Interviewer: The target is a DUF3630 family protein from Motiliproteus.

Target sequence: MTQTSTERHPDIEIYIKQRSVEQISTWLEAEFDRLELLQQRGQTYRYQANLDGTQIPITLIDRAAKDFSSLWFDSDSTRWPQDRDCARQACQQLETEIRCIASGWNEGDEPDEWWSIKDSGEQLILWRG

Starting minibinder: DEEMEKRVEKVLKELRKDFEEFVKDVPIDNEKGVKRAILYFTSRIREMGFSDEEERIIITGVKRWVFEEYREKLAQ

The predicted pose of the binder on its target:
């Protein structure tokens, strides 16, 4: 037991390697009671999901970084307490590498430390874009 | 190196337009938002084929915009 956190983050954000908007939205449709696309502007897709009566704003940016699309859940009411919990599930279900921001950013840390979540394990990496 | 400075200035003008569009939908109002924006723009800049010096100057400029936006949102 090397990483433990009891804190629930105010939102969830993951980066998904080499999956299309359709693959990601299909996964979202399976994970939420309802998913509605509200707006698409270029690479940015804004959804509203419903989970147990709570609406969850979701922003997907297709190819937000090289080889990765970003997925941001602007709510503390998802089923995942933290980014890494979401990343683990997404890695298993989308069968690809998932990255998320590592803890400890906010005290002047360089903003390029990330978790890389793969079938083979989880690693801290430097991801500078 | 006057030619480099002109190239960098032109690129920063174009990126500024992209930045202004980006913040309309993707807020920079917390530390996670800062990392999100920095990753988005640095990834794009690294694919543009600049020299190491040009890239450093351009990334530094964009990071300044990100932190200025963040500080502005904190003041609200």
């Amino acid at each position: 037991m090397t990483q433990t956190s009891t804190e629930r983050h105010p939102d969830i954000e993951i980066y998904i390697k080499q999956r299309s908007v359709e693959q990601i939205s299909t996964w979202l449709e399976a994970e939420f009671d309802r998913l509605e696309l509200l707006q698409q502007r270029g690479q940015t897709y804004r959804y509203q999901a419903n989970l147990d009566g709570t609406q969850i704003p979701i922003t997907l940016i297709d190819r937000a970084a090289k080889d990765f699309s970003s997925l941001w859940f602007d709510s503390d009411s998802t089923r995942w307490p933290q980014d890494r919990d979401c990343a683990r599930q997404a890695c298993q279900q989308l069968e690809t590498e998932i990255r998320c921001i590592a803890s400890g950013w906010n005290e002047g840390d360089e903003p390029d430390e990330w978790w890389s979540i793969k079938d083979s394990g989880e690693q801290l990496i430097l991801w500078r874009g | 190196d006057e030619e480099m400075e002109k190239r960098v200035e032109k690129v920063l003008k174009e990126l500024r337009k992209d930045f202004e569009e980006f913040v309309k939908d993707v807020p920079i109002d917390n530390e996670k938002g800062v990392k999100r924006a920095i990753l988005y723009f640095t990834s794009r800049i690294r694919e543009m084929g600049f020299s190491d010096e040009e890239e450093r100057i351009i990334i530094t400029g964009v990071k300044r915009w990100v932190f200025e936006e963040y500080r502005e949102k904190l003041a609200q």

Designer: Every structure and binding outcome here comes from computation, not measurement.

Interviewer: What do V26→A and K32→D do to the binder?

Designer: Predicted affinity decreases sharply. Loop residue 26 loses the target's I61. On helix 2, K32 formed salt bridges with the target's D11 and D83, and aspartate keeps only a contact with I101. Placing an acid near those acids probably hurts, though either swap could contribute. We keep neither.

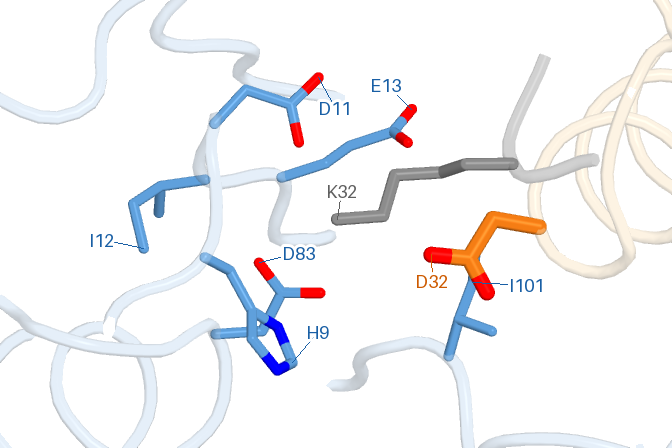
K32→D near the target's D11, D83 and I101, with the old side chain gray, the new one orange and target residues blue. Dashes in these pictures mark polar contacts in a single prediction; the text counts only contacts that most of the models share.

Interviewer: And Y40→F, on helix 2?

Designer: Predicted affinity holds steady. The ring still rests on the target's I61 and A64 and adds Q43, while the binder's R44 loses its hydrogen bonds to the target backbone. The hydroxyl seems dispensable, but Y40 stays.

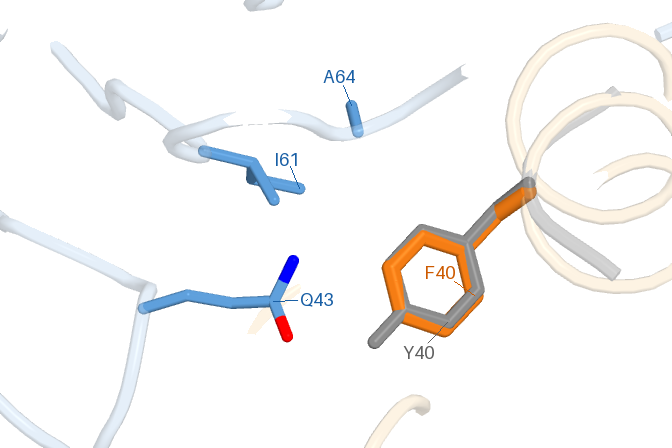
Y40→F beside the target's Q43, I61 and A64.

Interviewer: What about K32→F with S43→W?

Designer: There is a large decrease in predicted affinity. Phenylalanine lies against the target's D11, E13 and W72 but cannot replace lysine's salt bridges. Tryptophan, further along helix 2, reaches the target's W114 and W127 and gives up serine's hydrogen bond to the K66 backbone. The binder shifts, and its V26 and P27 lose their contacts. Both swaps are dropped.

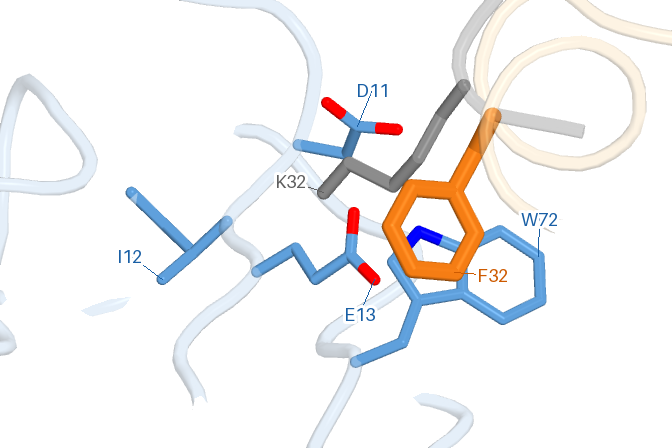
K32→F near the target's D11, E13 and W72, with the old binder laid onto the new pose.

Interviewer: How does R36→Y fare?

Designer: Predicted affinity decreases steeply, and the binder has no reliable placement. R36, on helix 2, forms a salt bridge with the target's E13 and lies against W72. Tyrosine cannot supply that charge, a plausible reason for the loss. R36 remains.

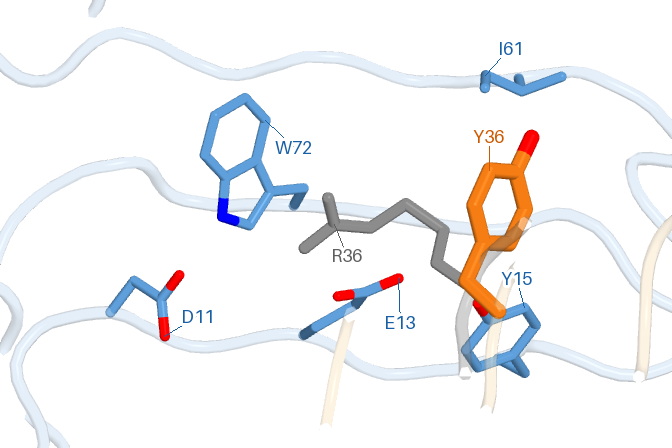
R36→Y with the target's E13, Y15, I61 and W72.

Interviewer: Suppose T42→Q accompanies S43→W?

Designer: Predicted affinity is about the same. Glutamine preserves threonine's hydrogen bond to the target's R128 backbone. Tryptophan trades serine's hydrogen bond for packing along the target's A64 to K66. So it can fit here, which casts suspicion on K32→F in the earlier pair. Neither swap is kept.

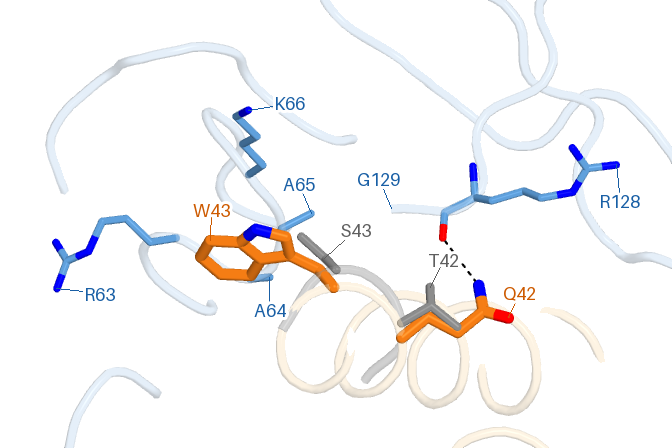
T42→Q and S43→W near the target's A64, A65, K66 and R128.

Interviewer: Next, R46→K with R56→K?

Designer: They leave predicted affinity essentially unchanged. The binder's R46, on helix 2, hydrogen-bonds to the target's R128 backbone, whereas lysine just leans on G129. Position 56, on helix 3, has no lasting target contact either way. We keep both arginines.

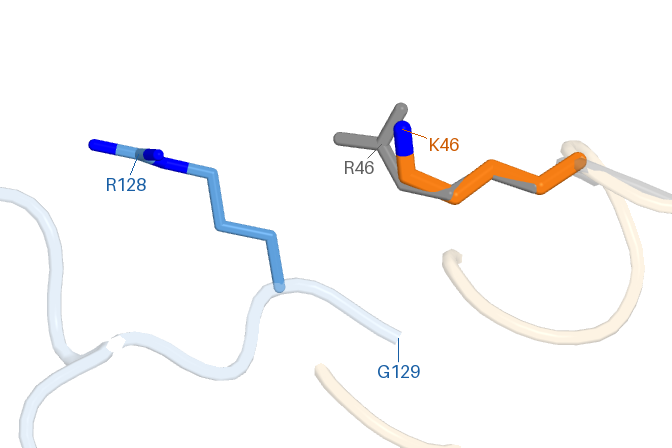
R46→K beside the target's R128 and G129.

Interviewer: And R46→K alone?

Designer: Predicted affinity stays level. Lysine again exchanges the target's R128 for G129, suggesting that hydrogen bond contributes little. We still have the starting sequence.

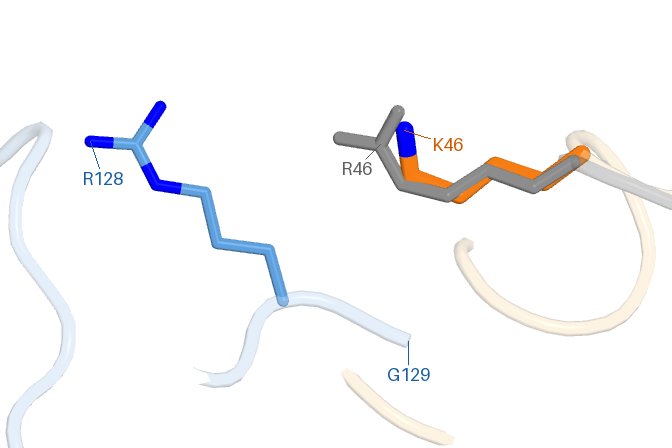
The single swap R46→K with the target's R128 and G129.

Interviewer: What happens with V34→L, on helix 2?

Designer: No real change in predicted affinity. Valine touches the target's W105 and leucine does not, so this contact looks minor. V34 stays.

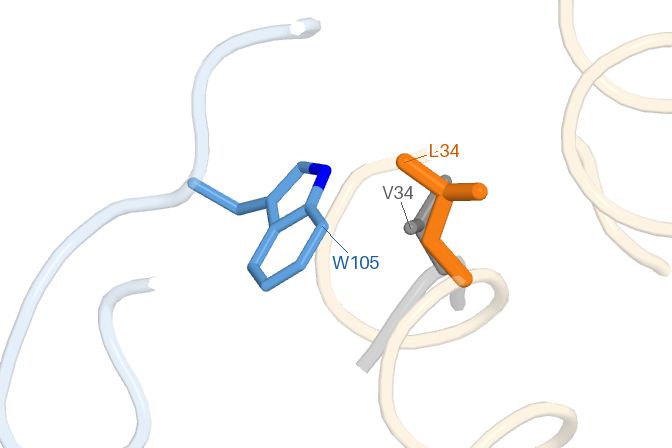
V34→L near the target's W105.

Interviewer: How about D25→A and R44→E?

Designer: Predicted affinity decreases. On helix 1, position 25 loses its salt bridge to the target's R41, though its backbone now hydrogen-bonds to the target's R46. On helix 2, R44 donated hydrogen bonds to the target's Q43 and the backbone of R63 and A64. Glutamate is unsuited to that job and loses contact. The two effects cannot be separated, and both swaps are discarded.

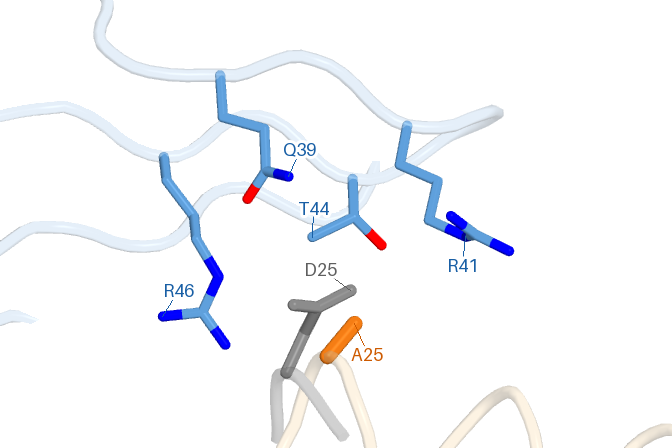
D25→A near the target's Q39, R41, T44 and R46.

Interviewer: Then E31→R with E47→L, both on helix 2?

Designer: The pair decreases predicted affinity. Arginine keeps glutamate's contact with the target's W105, adds a hydrogen bond to its backbone and touches G104. E47 only grazed the target's K66, but leucine has no stable contact, and the binder's S43 loses its bond to K66. Those losses may outweigh the gains, though the cause is unclear. Both glutamates stay.

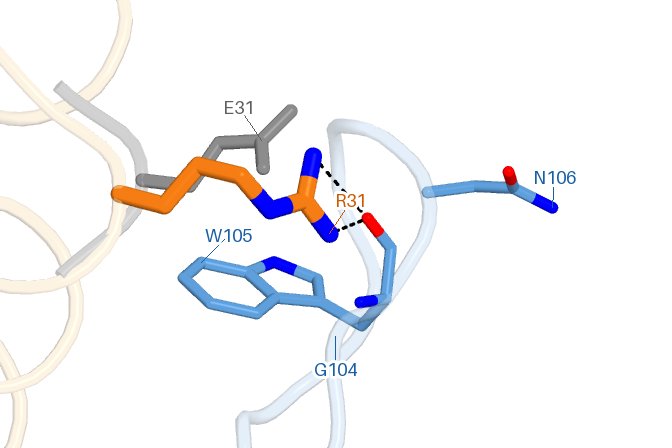
E31→R beside the target's G104, W105 and N106.

Interviewer: What does L39→W do?

Designer: Predicted affinity decreases markedly. Leucine, in the middle of helix 2, nestles among the target's Y15, A65, W114 and W127. Tryptophan leaves Y15 and A65 and extends toward P111, R128 and G129, while the binder's R46 ends up close to the like-charged R128. The ring is probably too bulky for this pocket, so L39 remains.

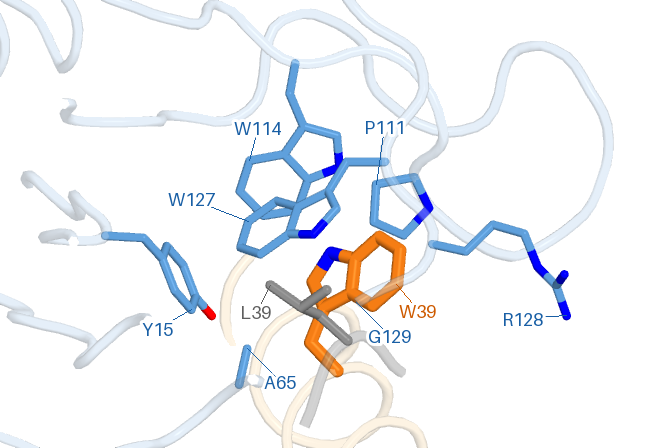
L39→W among the target's Y15, A65, W114, W127 and R128.

Interviewer: And D25→L together with S43→N?

Designer: Predicted affinity increases. Leucine gives up the salt bridge and packs against the target's Q39, R41 and T44, whose side chains offer nonpolar surface despite their polar tips. Asparagine retains serine's contact with the target's A65 and its bond to the K66 backbone. The broader packing may help, but neither swap can claim the gain alone. Both enter the working design.

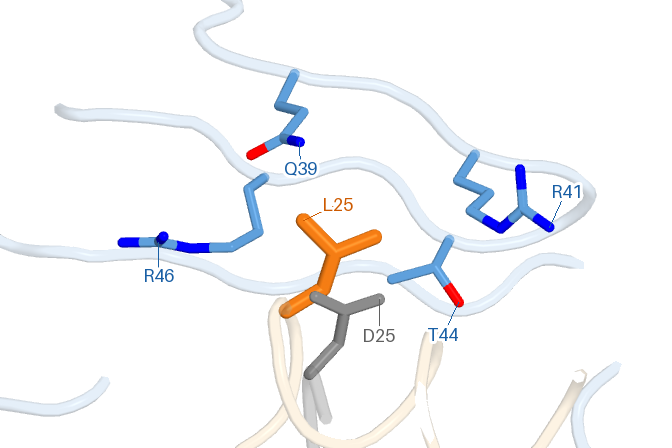
D25→L near the target's Q39, R41, T44 and R46.

Interviewer: From there, L25→Y and L39→S?

Designer: A large decrease in predicted affinity follows, with no trustworthy binding position. Both leucines were packing on the target. Small, polar serine would leave the pocket by the target's Y15 and W114 underfilled, a likely cause, although tyrosine may contribute. We keep the leucines.

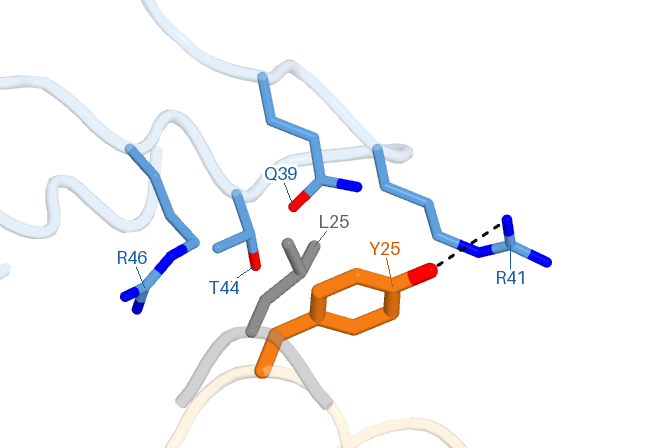
L25→Y with the target's Q39, R41, T44 and R46.

Interviewer: What about D29→K, in the loop before helix 2?

Designer: This swap increases predicted affinity. Aspartate had no consistent partner. Lysine lies along the target's W72 and forms a salt bridge with D74, so its long carbon chain and positive tip both appear useful. The binder's V26 also gains contacts with the target's T59 and W72. K29 joins the working design.

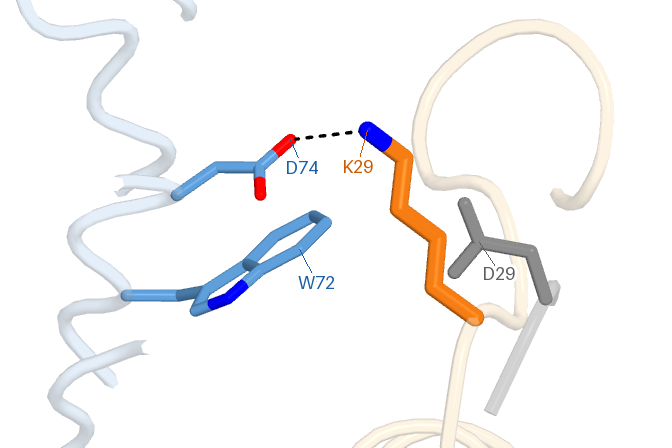
D29→K beside the target's W72 and D74.

Interviewer: And F67→M, on helix 3?

Designer: Predicted affinity hardly moves. Methionine covers the target's W105 as phenylalanine does, so nonpolar contact seems sufficient without a ring. F67 is retained.

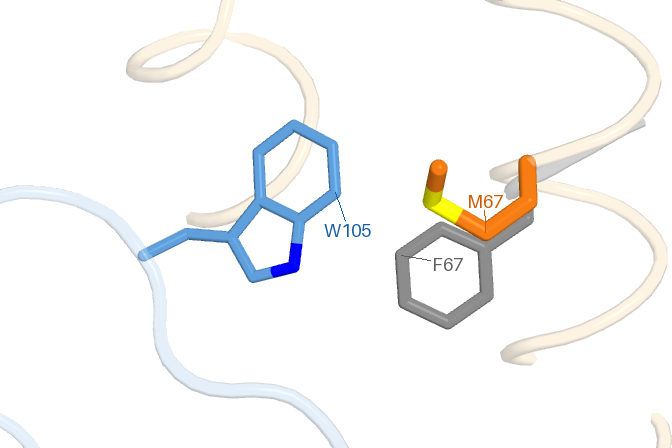
F67→M beside the target's W105.

Interviewer: How does a round with K29→H and Y40→N go?

Designer: Predicted affinity decreases greatly. Histidine, shorter and mostly neutral, loses the salt bridge and only brushes the target's W72 and D74. Tyrosine packed on the target's Q43 and I61, while asparagine scarcely reaches I61 and A64. Either loss could matter, and neither swap is kept.

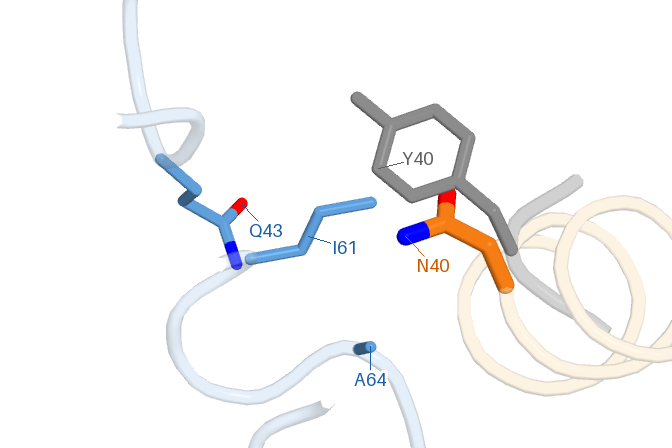
Y40→N near the target's Q43, I61 and A64.

Interviewer: What about L25→F?

Designer: Predicted affinity is much as before. In the working design, leucine now touches the target's Q39, T44 and R46. Phenylalanine keeps these and adds R41 and a backbone hydrogen bond to R46, while the binder's V34 and N43 each lose a contact. A ring seems tolerated without benefit, so L25 stays.

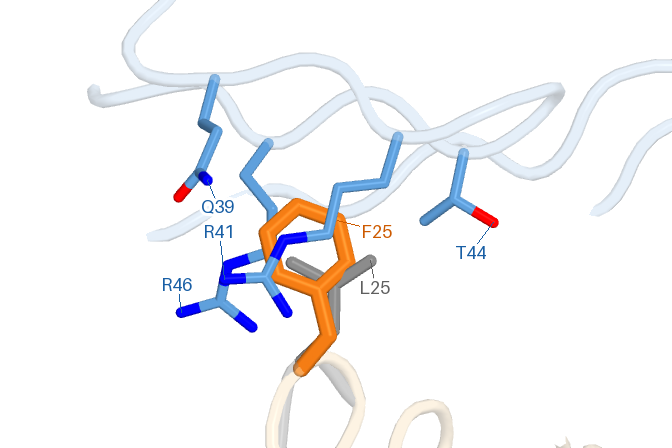
L25→F among the target's Q39, R41, T44 and R46.

Interviewer: Which design comes out best overall?

Designer: The one carrying D25→L, D29→K and S43→N. Its predicted affinity is far above the start's, and its modeled interface is confident.

Final sequence: DEEMEKRVEKVLKELRKDFEEFVKLVPIKNEKGVKRAILYFTNRIREMGFSDEEERIIITGVKRWVFEEYREKLAQ

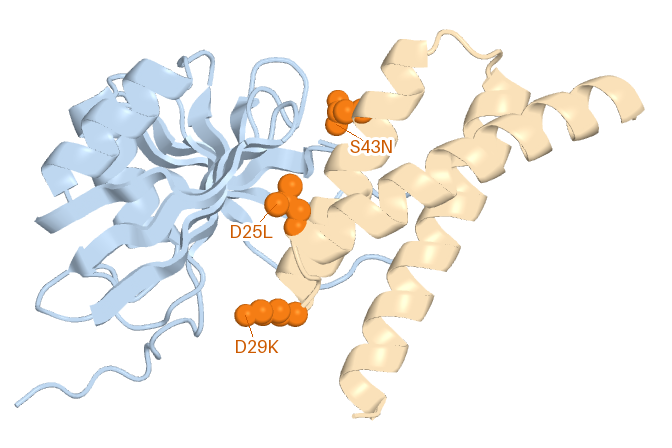
The final complex, with the target pale blue, the binder pale orange and side chains that differ from the start as orange spheres.

Interviewer: What does this target want from a binder?

Designer: The predictions favor an interface carried by helix 2 and the loop before it. Long, positive side chains suit the target's acids: the binder's K29 meets D74, K32 meets D11 and D83, K35 meets D112, and R36 meets E13. They also favor leucine at 39, in the pocket by the target's Y15 and W114, and an aromatic ring at 40, against I61.

Leucine or phenylalanine suits position 25, and phenylalanine or methionine suits 67. Asparagine at 43 and arginine at 44 bond to the target's backbone around R63 to K66, although 43 can accommodate other shapes. Positions 34, 42 and 46 tolerate the modest changes tried.

The predictions argue most directly against tryptophan at 39 and tyrosine at 36. With less certainty, since these swaps came in pairs, they also argue against removing the positive charge at 29, 32 or 44, and against small polar residues at 39 or 40.